Q: The target is an MJ0936 family phosphoesterase from Halobacillus: MKRMAVMTDVHGNIYALQAVLRDIRKQHVDRLYCMGDIIGIGPFSNQVCEWFYSLKDTEIVRGNHDEAVLALINGEPYPESRINVQEHHQWVADRLYKRYAKWMERLPRQIVTKIEARTFQFTHYPMDTKSSLLPISEDPFDQLVPPNGENFSQLDGLEAETVLCFGHDHDVHHFSMNERVFFNPGSLGCYDEPYARYGIIEIDGRKVRFMKRRVPYPMDTYVEHLNRIDFPRKEVILKLFQKNRRTHHDTTEAHRISSNHYNE

The starting nanobody, numbered sequentially along its chain: QLQLVESGGGLVQAGGSLRLSCTASGRTYLMGWFRQGPGKEREFVAHISRNGTRKYYADSVKGRFTISRDNAKNTLYLQMNSLKSEDTAVYYCAAVRAVGFGPEFDYESWGKGTRVTVSS

Structure prediction before any mutation:
Amino acid sequence: MKRMAVMTDVHGNIYALQAVLRDIRKQHVDRLYCMGDIIGIGPFSNQVCEWFYSLKDTEIVRGNHDEAVLALINGEPYPESRINVQEHHQWVADRLYKRYAKWMERLPRQIVTKIEARTFQFTHYPMDTKSSLLPISEDPFDQLVPPNGENFSQLDGLEAETVLCFGHDHDVHHFSMNERVFFNPGSLGCYDEPYARYGIIEIDGRKVRFMKRRVPYPMDTYVEHLNRIDFPRKEVILKLFQKNRRTHHDTTEAHRISSNHYNE
Amino acid sequence: QLQLVESGGGLVQAGGSLRLSCTASGRTYLMGWFRQGPGKEREFVAHISRNGTRKYYADSVKGRFTISRDNAKNTLYLQMNSLKSEDTAVYYCAAVRAVGFGPEFDYESWGKGTRVTVSS
């Protein structure tokens, strides 16, 4: 039997990350997998990078925020889809330590590995083969949004019985299609309740069990700290931590194309 | 103030074809087609991203409709083949200029629509 911690979309929230790492120490995991977006949104990019840079038994892939910041650092094309938040990504790029930028450049977009009797794929977001070759400026991570069975039926090359762990969408997703399992533990760093989210996966031969963890963290202290820092798009970012009236449905219920997605 | 102007609607016999166009007043990321039939709710038809790699169709039109765009002209197209009486509707163009931090979006801009009538 193997136990793995899986997390995603840390987004510079050092407070949430520290709480989760303390909890993981109690879980006796064999490895940690991070599905990317460790930077962007929250302002504590270097602090979050320091943890991942030094963690043992940890596998990390790049997310779209990570790559967008790297593109700005390297003078490469920036995704036009995100032009309204480019100023924020530039602010992050200007302050990210060179050693973390170089380290992030070496991270893969995907990890495919066999754990016990099952194939596991860790990615920021599923991409077909063609999309996986696109630069960040061509939005490789946005091609099959939202995450559901219909969109993911377009994936090519998935082995039978693959467990695919992903992020990008900040909500929790857990569903099966054609003997494949898709799991997103929800954003670690971006949630409107005072809990950081991550997942534990247990595998014994072919049998896989998923545990969704919610770890208390000092969100009020984090938000107070954000308010003291001057950075672009802060007003939009603060709203991510305000309680709202979303319907809170999981992805199986939200498969509908509704007027809320096509508002005038 | 992104403006969208549809054209190409008209009367066509069942089994026929029609091509709709939508010209945007500026640069867009995601553009799509919606339709509203008599006495029905507006429904999604298809959408396409700026580089064409994000392309998606409603089940009711798969295999019969093709969405495309010409970014140099800021123009979206819908090629409609094998038309059925059920395709009778006002067709609306919709667009998103950019997304925010996440992958989520809402269409921000809408055209006034172009009418398609499919006669039996």

All structures and outcomes here are computed, not measured.

Binder F101 sits among target I41, H65, V85, H88, R233, V236 and I237. Would F101W make the complex more or less stable?

A: Far less stable, by prediction. No reliable binding pose emerges, perhaps because the larger ring cannot fit this mostly hydrophobic pocket. The starting design remains the running best.

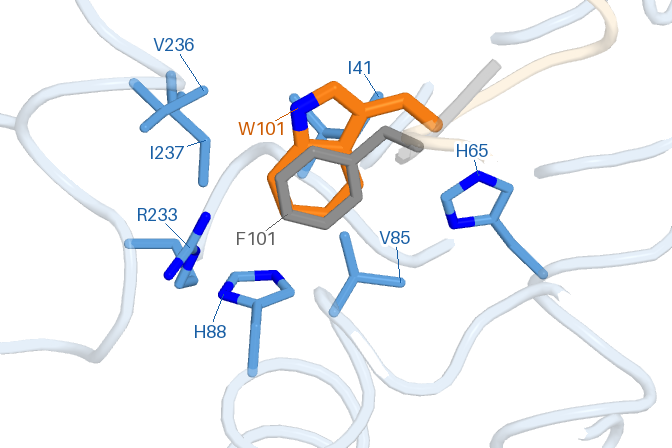
F101W (old side chain gray, new orange) with target I41, H65, V85, H88, R233, V236 and I237 (blue). Each close-up shows one of several predicted models, with close polar atoms joined by dashes; the description keeps to bonds found in a majority of the models.

Q: Binder A98 grazes target E80, S81, I83 and N84. Does A98G compromise recognition?

A: Yes, predicted recognition suffers badly, and the binder cannot be placed with confidence. Glycine may loosen the loop that presents binder F101.

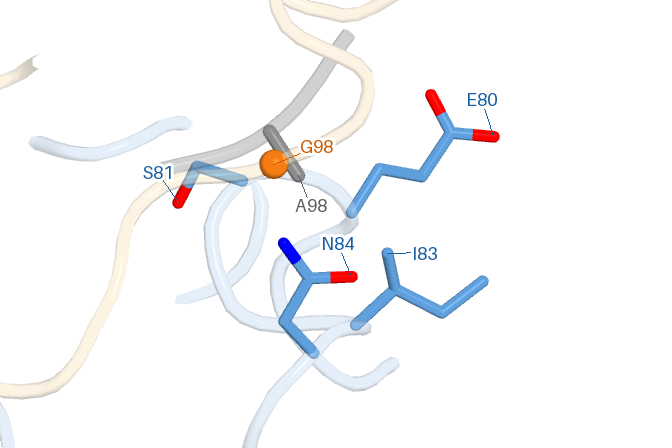
A98G with target E80, S81, I83 and N84.

Q: Binder E104 lies near target D169, another negative charge. Is E104R beneficial, detrimental or neutral?

A: Beneficial, as modelled. The pose shifts and R104 forms a salt bridge with target D171, probably replacing repulsion with attraction at this acidic patch. This variant becomes the running best.

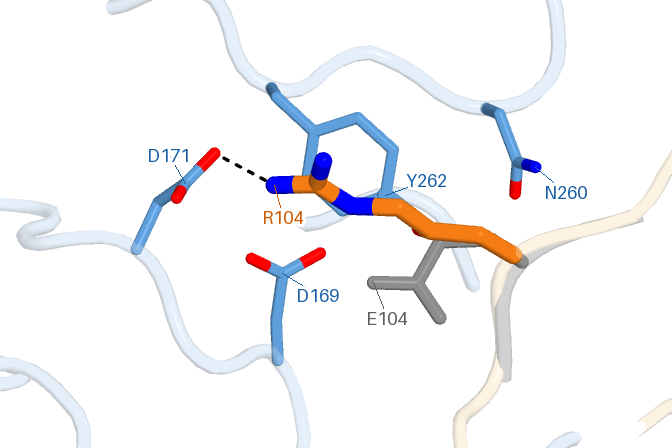
E104R with target D169, D171, N260 and Y262.

Q: Binder D106 only brushes target T251. How does adding D106E alter recognition?

A: Predicted recognition improves, and the mutation is kept. E106 merely skims target H249 and T252, but the binder repositions: its N51 hydrogen-bonds to the target's E138 backbone, its R54 pairs with target D142, and its P103 meets target Q143. The benefit may therefore be indirect.

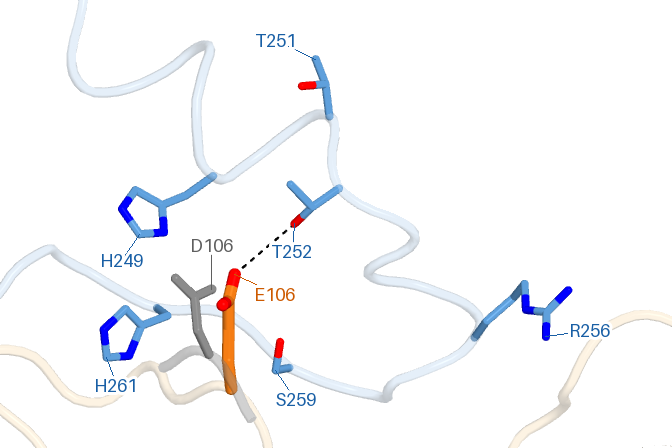
D106E with target H249, T251 and T252.

Q: Binder R54 hydrogen-bonds to the backbone of target P126 and D142 and forms a salt bridge with D142. Would R54M raise or lower the complex's stability?

A: It sharply lowers computed stability. Methionine rests against target D142 in a shifted pose, and binder H47 loses its hold on target L144. Nonpolar packing seems a poor substitute for arginine's charge and hydrogen bonds.

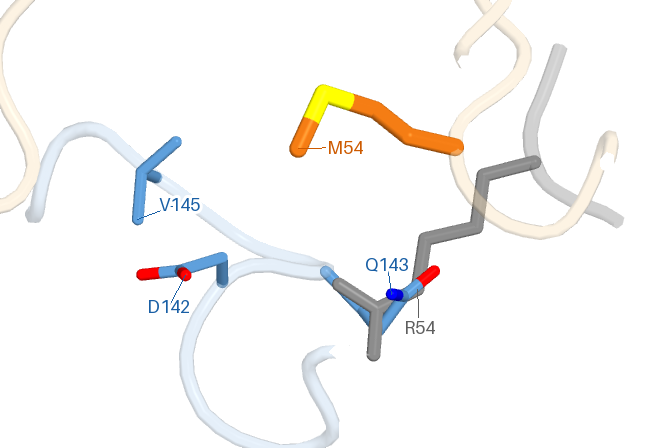
R54M with target D142, Q143 and V145, the old binder overlaid on the new pose.

Q: Binder R104 now forms salt bridges with target D169 and D171 and leans on target Y262. Does R104S compromise recognition?

A: Yes, the prediction is worse. Serine makes no lasting contact, the pose moves, and binder R54 loses its salt bridge to target D142. The acidic patch apparently rewards a long, positive side chain over a small neutral one.

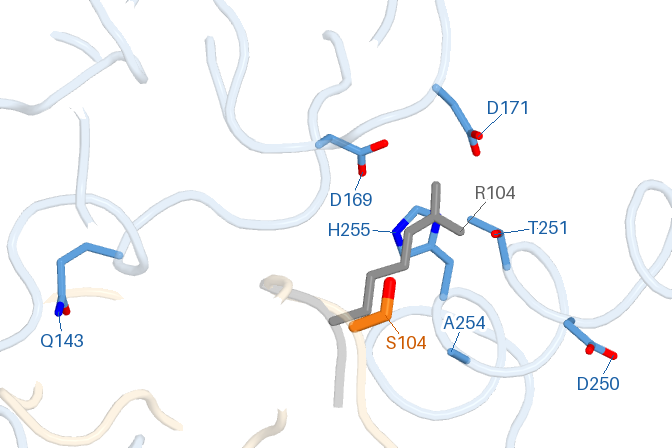
R104S with target Q143, D169 and D171.

Q: Back at binder R54, bonded to target P126 and D142, which label fits R54K: beneficial, detrimental or neutral?

A: Beneficial in the predictions, so it joins E104R+D106E in the running best. Lysine keeps the hydrogen bond to the target's D142 backbone and lies against target D142 and L144. The salt bridge goes, suggesting that a positive hydrogen-bond donor matters more than that particular pairing.

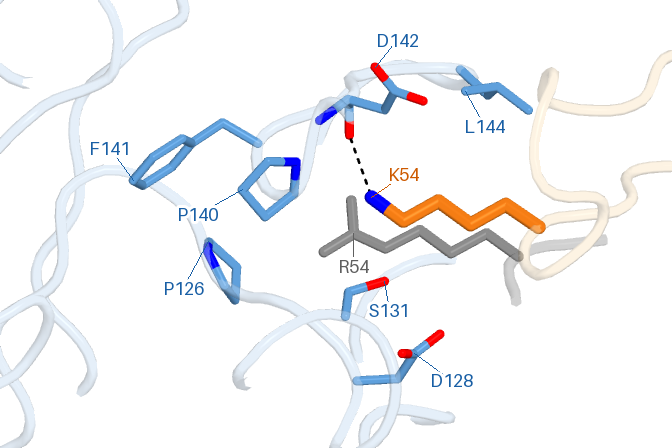
R54K with target P126, D142 and L144.

Q: Binder I48 scarcely reaches target L144. What does I48F do to recognition?

A: Modelled recognition worsens greatly. F48 has no stable target contact, and as the pose changes, binder Y29 leaves target D139 and D142 while binder L30 leaves target L144. The rigid ring may distort the nanobody's framework.

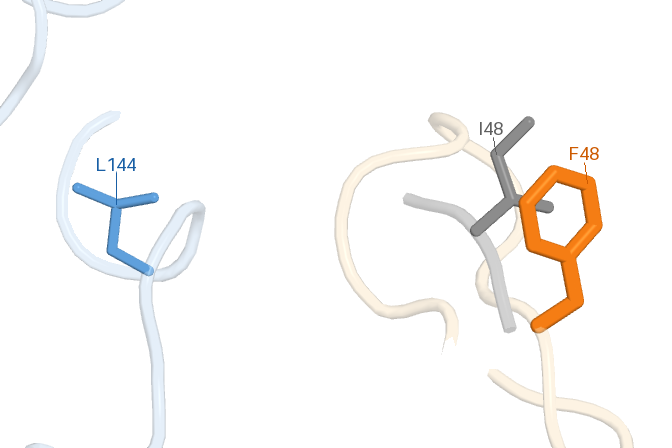
I48F with target L144.

Q: If I48M went in at that same marginal contact with target L144, would the complex be more or less stable?

A: It is predicted to be more stable, and I48M is carried forward. Methionine still only grazes target L144, but binder S49 and N51 gain hydrogen bonds to target D142. A flexible chain may let these neighbours settle where a bulky ring cannot.

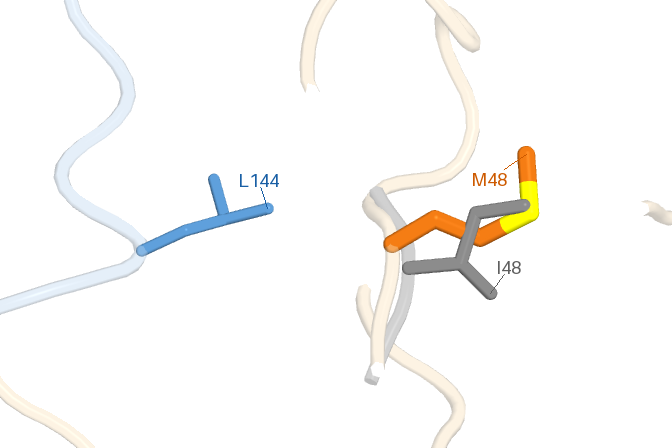
I48M with target L144.

Q: Binder Y107 lies against target S258, and their backbones share a hydrogen bond. Does Y107H compromise recognition?

A: Yes, severely, according to the prediction. Histidine holds no steady contact, and the shifted binder loses packing against target L144 and I257. Tyrosine's larger ring may help keep the two backbones aligned.

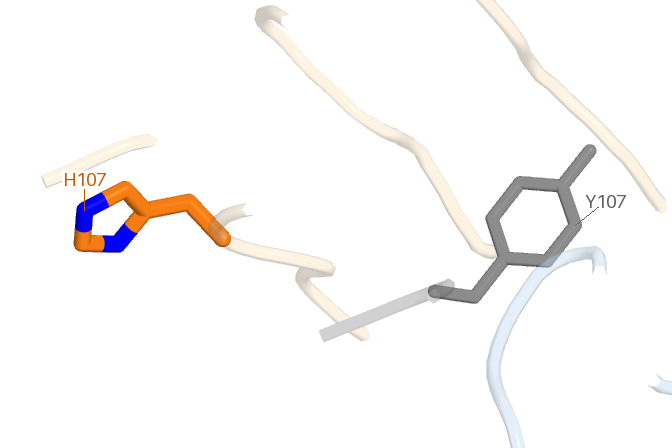
Y107H with the old binder overlaid on the new pose and no target residue near enough to draw.

Q: Binder Y29 touches target S81, D139 and D142. Is Y29N beneficial, detrimental or neutral?

A: Strongly detrimental, as computed. Asparagine retains only target S81. Despite some new contacts elsewhere, binder S49 also lets go of target D142 and L144. The short side chain probably cannot span the surface that tyrosine covers.

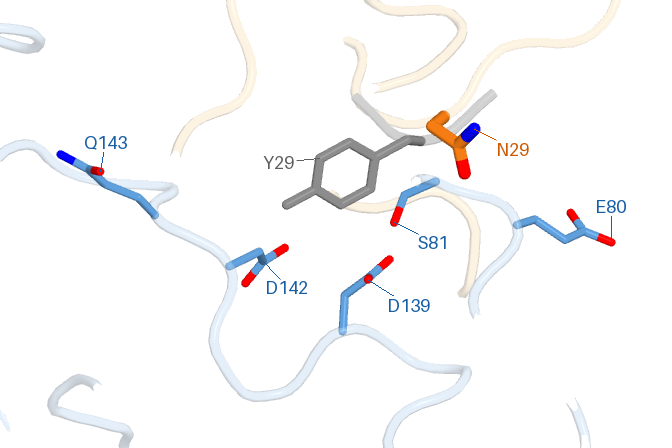
Y29N with target S81, D139 and D142.

Q: Binder K54 donates a hydrogen bond to the backbone of target D142. How does K54Y change recognition?

A: Predicted recognition becomes much worse. Tyrosine packs against target D142 and Q143 without that bond, the pose shifts, and binder L30 and H47 lose contacts with target L144. As with methionine, packing seems unable to replace a flexible, positive donor.

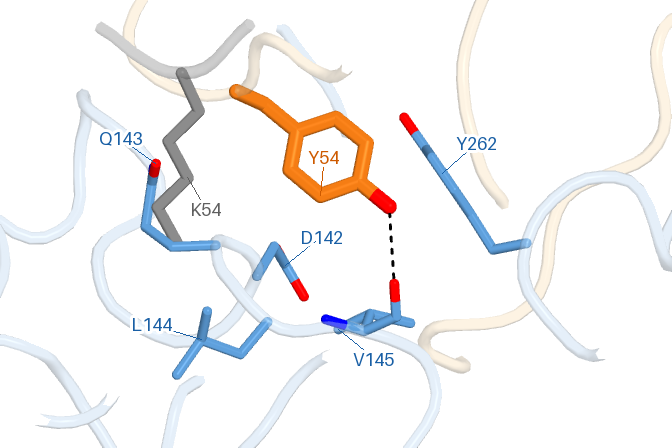
K54Y with target D142, Q143 and L144, the old binder overlaid on the new pose.

Q: Binder P103 nestles against target Q143 and H168, and its backbone hydrogen-bonds to target N260. Would P103G leave the complex more or less stable?

A: Much less stable, the modelling indicates. Glycine only brushes target R82, Q143 and H168, and binder F105 comes away from target L144. Proline likely supplies both a packing surface and stiffness in the loop.

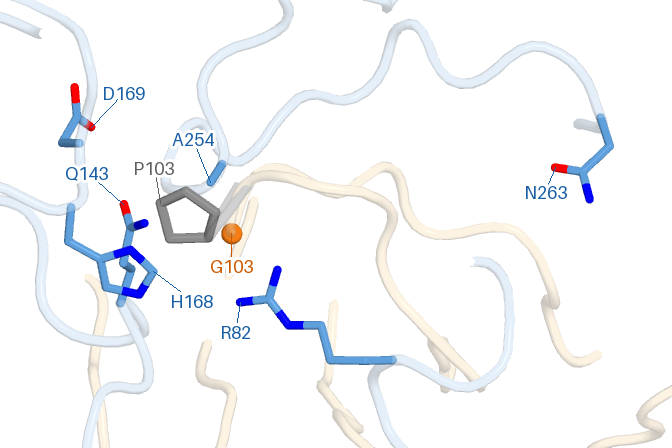
P103G with target R82, Q143 and H168.

Q: Returning to binder Y29, across target S81, D139 and D142, does Y29L compromise recognition?

A: Yes, the predicted loss is large. Leucine reaches target S81 and D139 but misses D142, which also loses its hydrogen bonds from binder S49 and N51. Neither leucine nor asparagine covers the whole patch, so tyrosine's reach appears important.

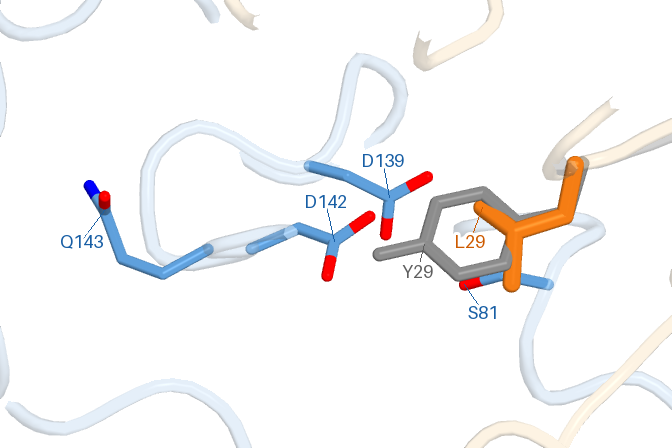
Y29L with target S81, D139 and D142.

Q: Binder H47 presses against target L144 and hydrogen-bonds to its backbone. Does H47M count as beneficial, detrimental or neutral?

A: Highly detrimental, by prediction. Methionine finds no lasting contact and the pose moves. Binder R50 gains a salt bridge to target E80, but binder S49 loses target D142 and L144. Histidine's side-chain hydrogen bond probably helps anchor this strand.

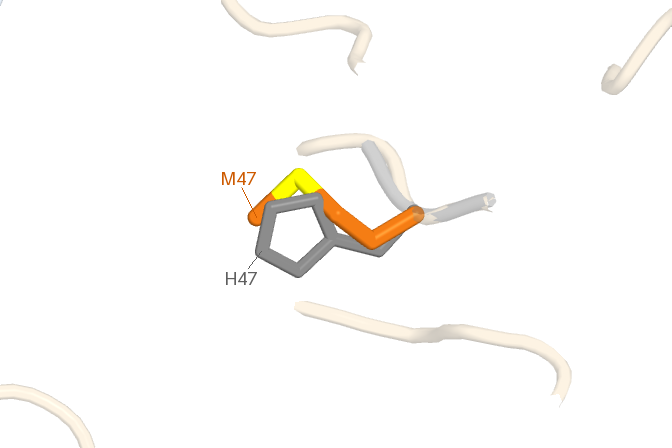
H47M with the old binder overlaid on the new pose and no target residue close enough to show.

Q: Binder F105 contacts target L144, I257 and N260, pairing backbones with N260. How does F105N affect recognition?

A: Computed recognition falls steeply. Asparagine keeps none of those contacts, and binder F44 loses target I257. A small polar group presumably cannot bridge the target's hydrophobic L144 and I257.

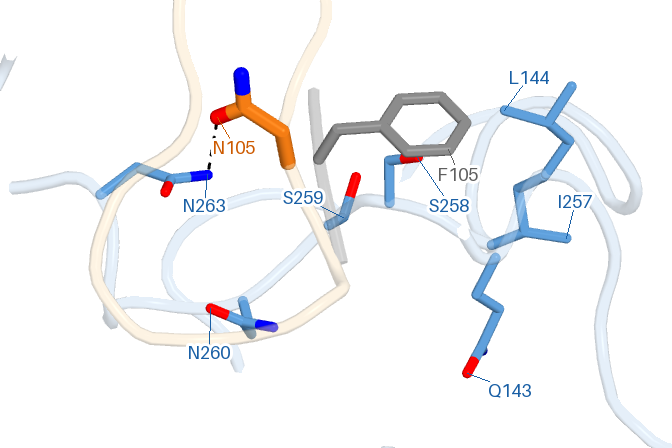
F105N with target L144, I257 and N260.

Q: Which variant is best overall?

A: I48M+R54K+D106E+E104R, which has a confidently modelled interface and is predicted to bind far better than the start: QLQLVESGGGLVQAGGSLRLSCTASGRTYLMGWFRQGPGKEREFVAHMSRNGTKKYYADSVKGRFTISRDNAKNTLYLQMNSLKSEDTAVYYCAAVRAVGFGPRFEYESWGKGTRVTVSS

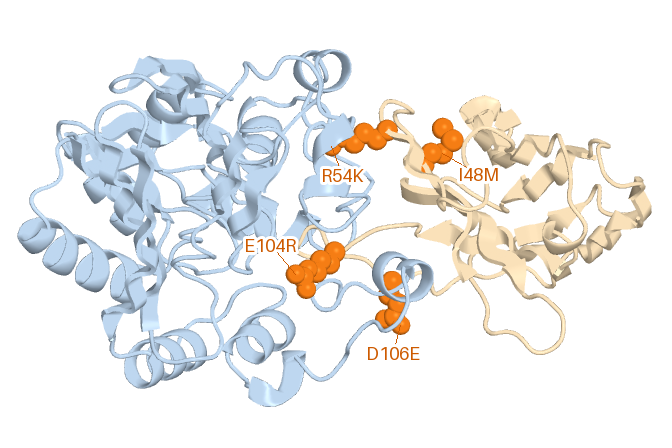
The final complex, with the target pale blue, the binder pale orange and the side chains changed from the start as orange spheres.

Q: What does this target want from a binder?

A: The predictions favor a well-supported loop, with binder F101 in the pocket around target I41, V85 and I237, and binder F105 across target L144 and I257. Binder A98 and P103 likely preserve the loop's shape, while binder Y107 lines up with target S258. The target's acidic D169 and D171 suit arginine at binder position 104.

Along target D139 to L144, they favor the binder's long aromatic Y29, hydrogen-bonding H47 and positive K54. Binder M48 and E106 appear to help indirectly.

On the binder, they argue against glycine at 98 or 103, larger rings at 48 or 101, smaller side chains at 29, 105 or 107, methionine at 47, and side chains without a positive charge at 54 or 104.